Mutating a nanobody against a DUF5659 domain-containing protein

The target is a DUF5659 domain-containing protein from an Ignavibacteriota bacterium: MIQQKQFYENKDFYLSAFLMASGLDLVEHRRQGPISVFRFIKNNELINLVDQYYTDSGWVKPMRYSTYIRTLKSILHNALSESKSENYYVKQNQKGNLSRG

The starting binder and first template is this nanobody, numbered sequentially along its chain: DVQLQASGGGSVQAGGSLRLSCVASQNLSLFKVVGWYRQVPGSQRERVALIINGLIDYAGSVEGRFTISRDNAKNSIYLQMNNLKPEDSAVYYCRAARRPVYWGQGTQVTVSS

Predicted starting complex, target first:
Amino acid sequence: MIQQKQFYENKDFYLSAFLMASGLDLVEHRRQGPISVFRFIKNNELINLVDQYYTDSGWVKPMRYSTYIRTLKSILHNALSESKSENYYVKQNQKGNLSRG
Amino acid sequence: DVQLQASGGGSVQAGGSLRLSCVASQNLSLFKVVGWYRQVPGSQRERVALIINGLIDYAGSVEGRFTISRDNAKNSIYLQMNNLKPEDSAVYYCRAARRPVYWGQGTQVTVSS
């Protein structure tokens, strides 16, 4: 029996930047009307980070957070120009180098 | 300031069920993270079940046996615990978090074999 992956989806841009800056991979970005939805693999590390974020006990280096905010803005910009119903994906097992710029 | 009052603990035989309740003194709908933690003496509190901004997460050891729910009209969080095992014996704490974090006083659950 193949183990199914569980996913966490959220609409919080700054949470998602925090998760990426903390080393997690954005699995998918898609539009749900005017709102962006961000998908991550759901595991104990993710749940702990989300809890830390909402309890104001999370830690991230400032430039790293700023970098991933810019990365997410670029992803959102590209999705708007390429798709009225298309999704953005990042390969799971490739290096986490999202296109920059 | 928010106060959380936990209740519903007790002693049961293995295989039994209990339902924990946690009542908040203020509007619970304002909290993005609510949940239940448990602690045995000498150990750190461990996560049992969370509702995080609408998504539900369970510790692997309780998945399929425990069910968390919330009733915003009653300012209450519940934990239905079925098929209880001796290793589920602990003090159970409810938690509500926005900024800051609030904890209930705890309710003891004891499961005998």

Every structure, gain, loss and neutral effect described here is a computational estimate, not a measurement.

In the binder, Leu55 (CDR2) rests against target Tyr8, and Arg98 (CDR3) grazes target Tyr54. Can you tell me how binding shifts, if at all, with L55W+R98F?

Prediction: It hardly shifts, so the template stays. Trp55 keeps the Tyr8 contact and Phe98 lies against Tyr54. Aromatic rings seem tolerated beside these tyrosines, but bring no net gain together.

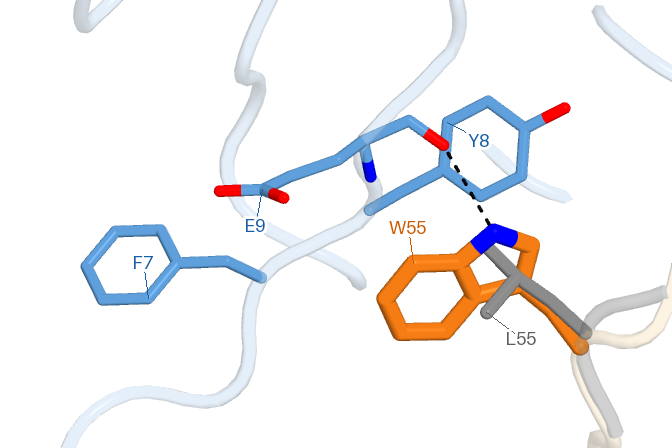
L55W near target Phe7, Tyr8 and Glu9, with the old side chain gray, the new one orange and target residues blue. These views use one predicted model apiece and draw its polar contacts as dashes; the text counts only contacts that most of the models share.

Binder Ile52 (CDR2) leans on target Val50, and binder Arg95 (CDR3) forms a salt bridge with target Asp51. What happens to binding if we go with I52V+R95Q?

Prediction: It gets much weaker, and the variant cannot be placed reliably on the target. Valine is shorter than isoleucine and glutamine is uncharged, so reduced packing, the missing salt bridge or both may be responsible.

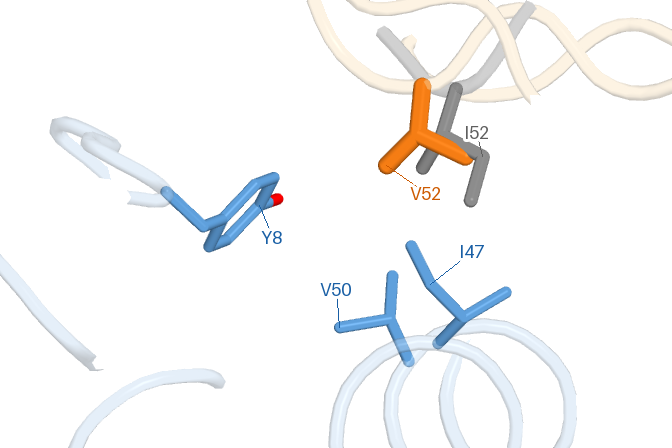
I52V near target Tyr8, Ile47 and Val50.

Characterise the effect of I52R+R95S, which replaces the same binder residues facing target Val50 and Asp51.

Prediction: Strongly unfavourable, with no dependable binding arrangement. Arginine at 52 probably suits the hydrophobic Val50 poorly, and it evidently does not make up for the charge removed at 95.

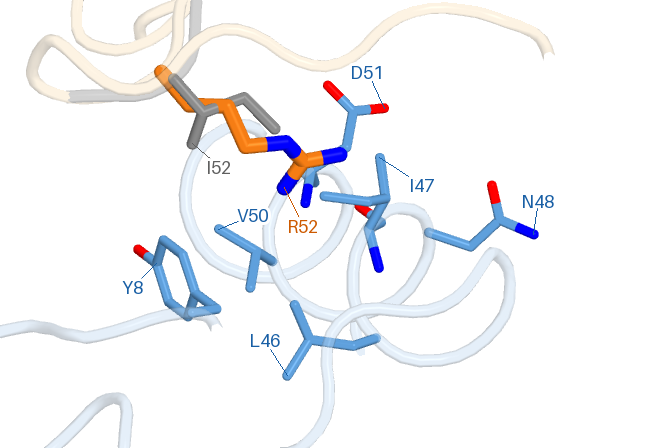
I52R laid onto the template's pose, near target Tyr8, Leu46, Ile47, Asn48, Val50 and Asp51.

Binder Leu50 (CDR2) only brushes target Ile47, as binder Ala97 (CDR3) does target Thr55. How does binding shift, if at all, with L50F+A97R?

Prediction: It shifts far downward, and the modelled complex is uncertain. Both replacements are bulkier, so either might crowd the interface or disturb its own loop.

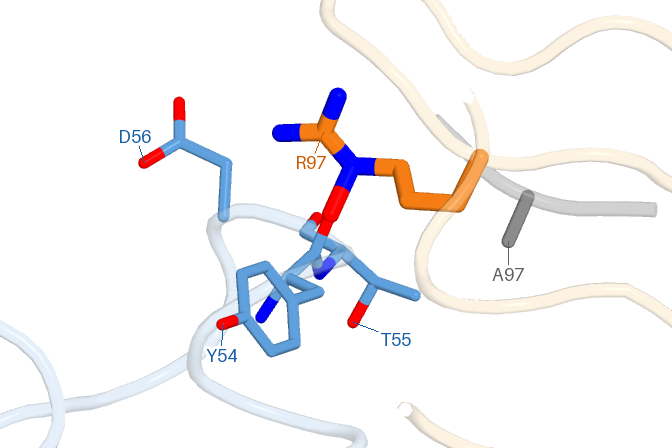
A97R near target Tyr54, Thr55 and Asp56.

What happens if we go with I52M+R95S, again changing the binder's contact with target Val50 and its salt bridge to target Asp51?

Prediction: Binding gets weaker, and the binder's position is unresolved. The drop is smaller than with I52R+R95S, which differs only at 52, suggesting that this site takes a hydrophobic side chain more readily than a positive one.

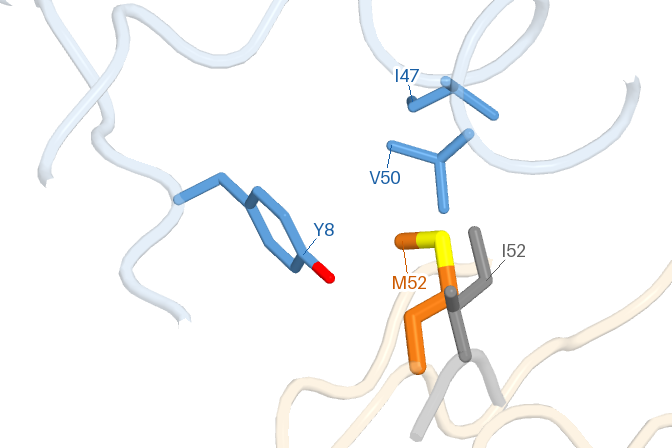
I52M near target Tyr8, Ile47 and Val50.

Binder Ile52 touches target Val50, while binder Asp57 (CDR2) lies against target Lys42 and Ile47 and pairs with the lysine's charge. Characterise the effect of I52V+D57T.

Prediction: Unfavourable: binding suffers, and no trustworthy complex emerges. Arg95 is intact this time, so the cost probably comes from trimming Ile52, losing the Lys42 salt bridge, or both.

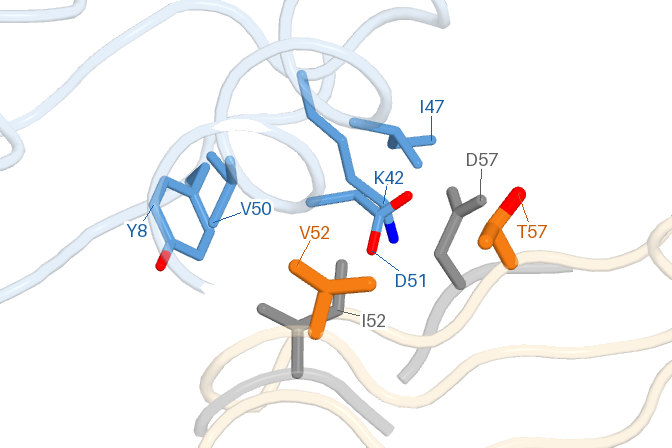
I52V and D57T near target Tyr8, Lys42, Ile47, Val50 and Asp51.

With binder Leu55 against target Tyr8 and binder Arg98 just reaching target Tyr54, does L55I+R98Q shift binding?

Prediction: It stays about level, and the original template remains. Ile55 still meets Tyr8, and Gln98 skims Tyr54. Neither leucine's exact shape nor arginine's charge appears essential here.

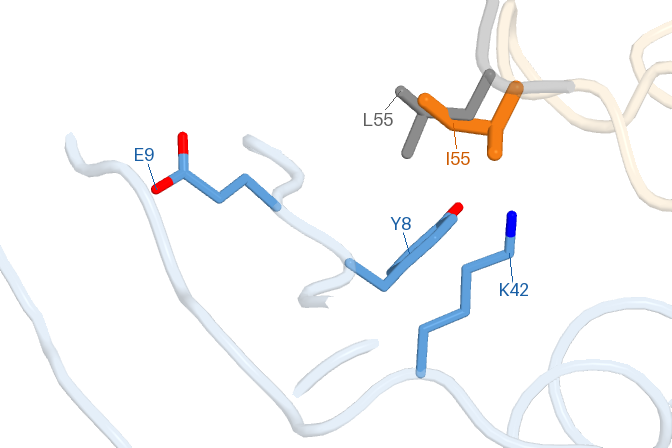
L55I near target Tyr8, Glu9 and Lys42.

Binder Val33 (CDR1) sits against target Tyr54, which binder Arg98 touches only lightly. What happens to binding with V33I+R98F?

Prediction: It improves, and this variant becomes the template. Ile33 reaches target Asp51 as well as Tyr54, and Phe98 settles against Tyr54. Binder Leu55 picks up target Lys42, while binder Asp57 stops packing against that lysine but keeps the salt bridge. Fuller hydrophobic cover around Tyr54 is a plausible reason. R98F brought no gain alongside L55W, which hints at a role for Ile33, but neither mutation is tested alone.

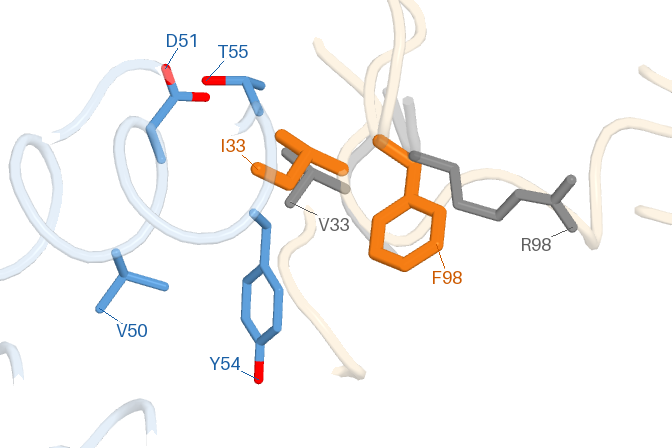
V33I and R98F near target Val50, Asp51, Tyr54 and Thr55.

Binder Ile33 now contacts target Asp51 and Tyr54, and binder Ala97 grazes target Thr55. Characterise the effect of I33L+A97G.

Prediction: Strongly unfavourable, leaving the binder's placement in doubt. Leucine branches farther from the backbone than isoleucine or valine and may fit less well, while glycine may loosen CDR3.

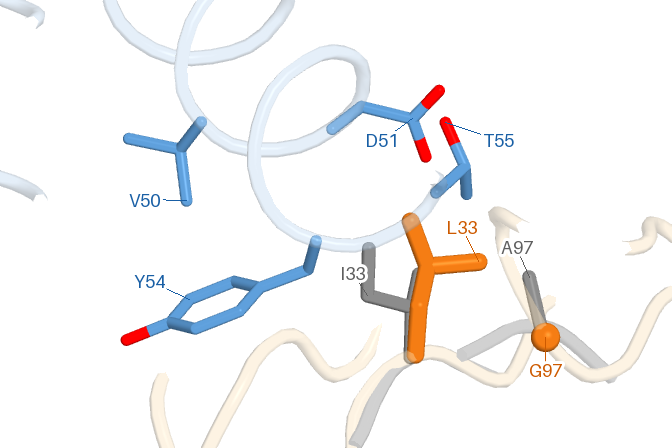
I33L and A97G laid onto the template's pose, near target Val50, Asp51, Tyr54 and Thr55.

Binder Ile33 lies on target Asp51 and Tyr54, and binder Leu55 on target Tyr8 and Lys42. Which way, if either, does binding move with I33E+L55F?

Prediction: It moves downward. Both new side chains keep those neighbours, but Glu33 puts a negative charge close to Asp51, and binder Ile52 loses a contact with target Ile47. Charge repulsion is the likeliest cause, since a ring at 55 was tolerated earlier.

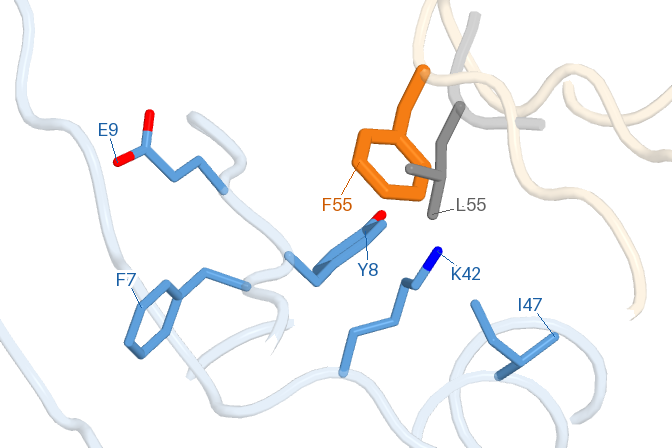
L55F near target Phe7, Tyr8, Glu9, Lys42 and Ile47.

What if we go with I33F+L55S, changing the same binder positions, 33 by target Asp51 and Tyr54 and 55 by target Tyr8 and Lys42?

Prediction: Binding gets much weaker, with no convincing docked structure. Phenylalanine may be too large for the space at 33, and serine offers Tyr8 little surface.

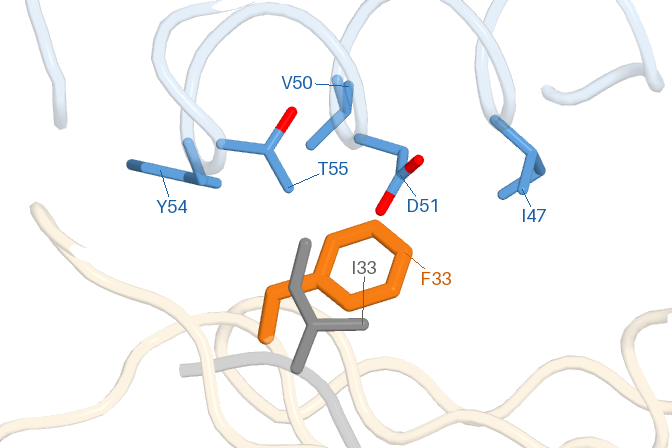
I33F near target Ile47, Val50, Asp51, Tyr54 and Thr55.

Binder Leu50 skims target Ile47, and binder Arg95 holds the salt bridge to target Asp51. Characterise the effect of L50R+R95N.

Prediction: Neutral: binding is roughly unaltered, and the template stays. Asn95 has no lasting target contact, but Arg50 takes over the salt bridge. The binder shifts, its Asn53 gaining hydrogen bonds to target Tyr8 and contact with target Tyr54. Binder Ile33 leaves Asp51, binder Ile52 leaves Ile47, and framework Arg47 loses its hydrogen bond to target Asn48. The other variants lacking Arg95 all lost ground, so what seems to matter is that Asp51 has a positive partner.

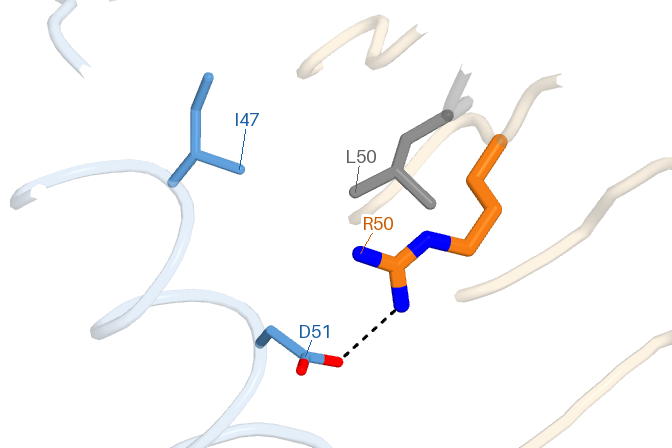
L50R near target Ile47 and Asp51.

Binder Ile56 (CDR2) lightly touches target Lys42, and binder Ala97 lightly touches target Thr55. How does binding shift, if at all, with I56L+A97M?

Prediction: It shifts sharply downward, and the complex cannot be modelled with confidence. Such faint contacts do not explain the loss. Every variant replacing Ala97 fares badly, so alanine may support the shape of CDR3, although a second mutation is always present.

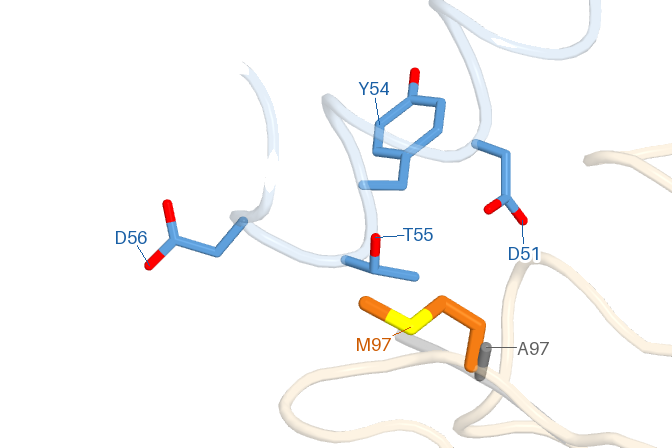
A97M laid onto the template's pose, near target Asp51, Tyr54, Thr55 and Asp56.

Binder Leu55 contacts target Tyr8 and Lys42, while binder Asp57 pairs with Lys42 and touches target Ile47. What happens to binding with L55D+D57N?

Prediction: Nothing much, so the template is kept. Asp55 stays against Tyr8 and takes up the salt bridge, while Asn57 hydrogen-bonds to Lys42 and still touches Ile47. The lysine apparently accepts its acidic partner from either position.

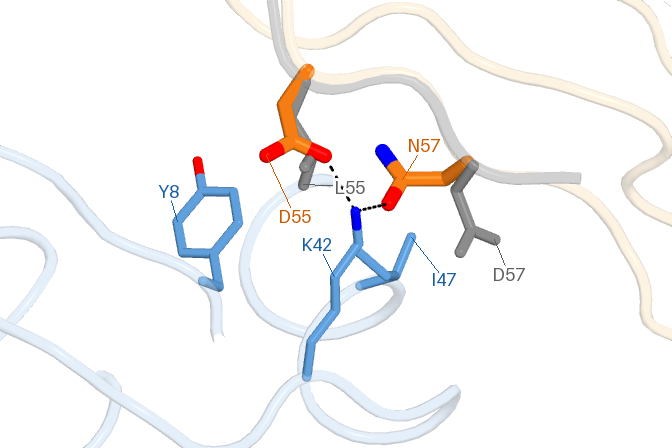
L55D and D57N near target Tyr8, Lys42 and Ile47.

Neither binder Leu30 (CDR1) nor binder Pro100 (CDR3) keeps steady contact with the target. Characterise the effect of L30I+P100R.

Prediction: Strongly favourable: binding improves greatly, and this becomes the template. Ile30 and Arg100 make no persistent target contact either, so contacts do not explain the gain. A change in loop shape or flexibility is possible, but neither mutation can be credited alone.

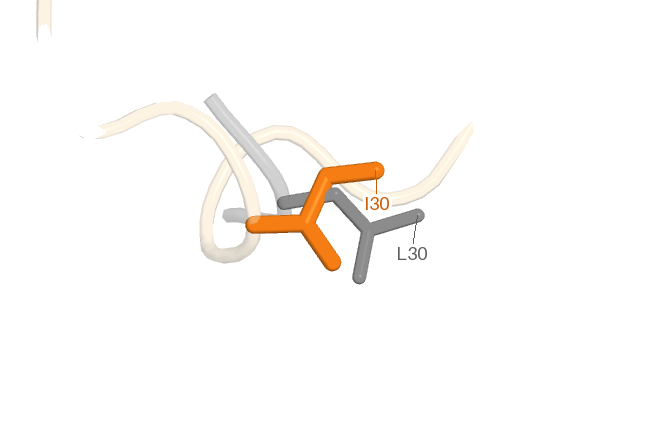
L30I, with no target residue close enough to be drawn.

In this template, binder Asn53 (CDR2) hydrogen-bonds to target Tyr54, and binder Leu55 rests on target Tyr8. Can you tell me how binding shifts with N53D+L55W?

Prediction: It shifts upward, and both mutations are kept. Asp53 has no stable target contact, but Trp55 lies against target Tyr8, Lys42 and Ile47 and hydrogen-bonds to the backbone of target Phe7. Binder Arg47 loses its hydrogen bond to target Asn48, binder Ile56 its backbone hydrogen bond to Lys42, and binder Asp57 its Ile47 contact. Tryptophan's broad ring and NH group may outweigh these losses. Since L55W gave no gain in the first variant, any benefit may depend on Asp53 or the newer template.

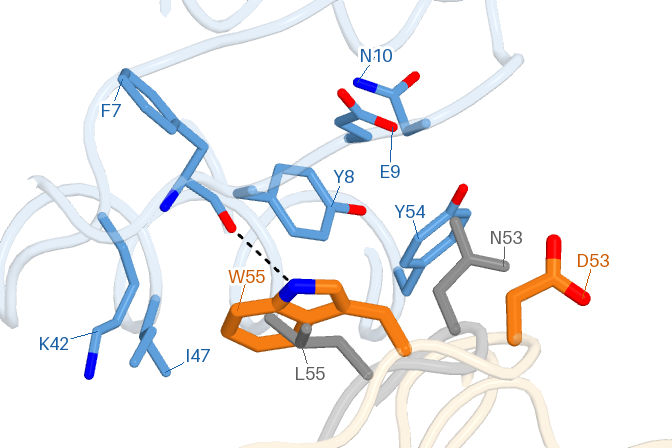
L55W and N53D near target Phe7, Tyr8, Glu9, Asn10, Lys42, Ile47 and Tyr54.

The best design carries L30I+V33I+N53D+L55W+R98F+P100R. It has a confidently modelled interface and is predicted to bind far better than the starting nanobody: DVQLQASGGGSVQAGGSLRLSCVASQNLSIFKIVGWYRQVPGSQRERVALIIDGWIDYAGSVEGRFTISRDNAKNSIYLQMNNLKPEDSAVYYCRAAFRRVYWGQGTQVTVSS

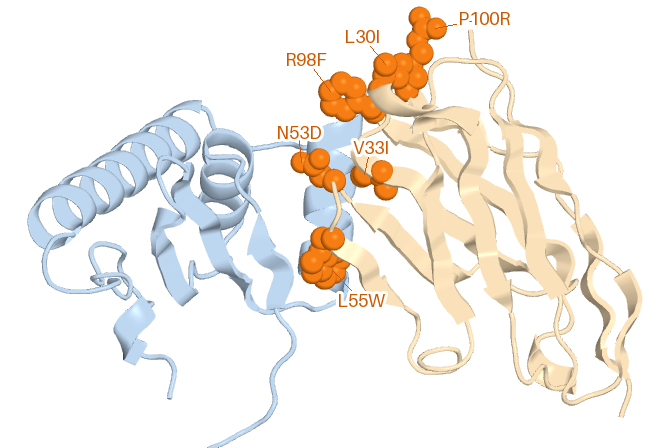
The whole final complex, with the target pale blue, the binder pale orange and side chains that differ from the start as orange spheres.

What, then, do the predictions favour against this target? They favour nonpolar cover for target Tyr54, supplied by binder Ile33, Ile52, Phe98 and the hydrocarbon stem of Lys32, alongside a backbone hydrogen bond from binder Arg99. Binder Ile52 also covers target Val50, binder Val101 meets target Thr55, and framework Arg47 touches target Ile47 and hydrogen-bonds to target Asn44.

They also favour opposite charges for target Asp51 and Lys42: an arginine at binder position 95 (or 50) for the first, and an aspartate at 57 (or 55) for the second. Position 55, beside target Tyr8, accepts varied side chains, with tryptophan reaching furthest in the best design. Ile30 and Arg100 are worth keeping together despite their lack of steady contact.

The predictions argue against leaving either target charge unpartnered, putting an acid, leucine or phenylalanine at binder position 33, and replacing binder Ile52 or Ala97. Each warning rests on paired mutations, so the blame for any one substitution remains an inference.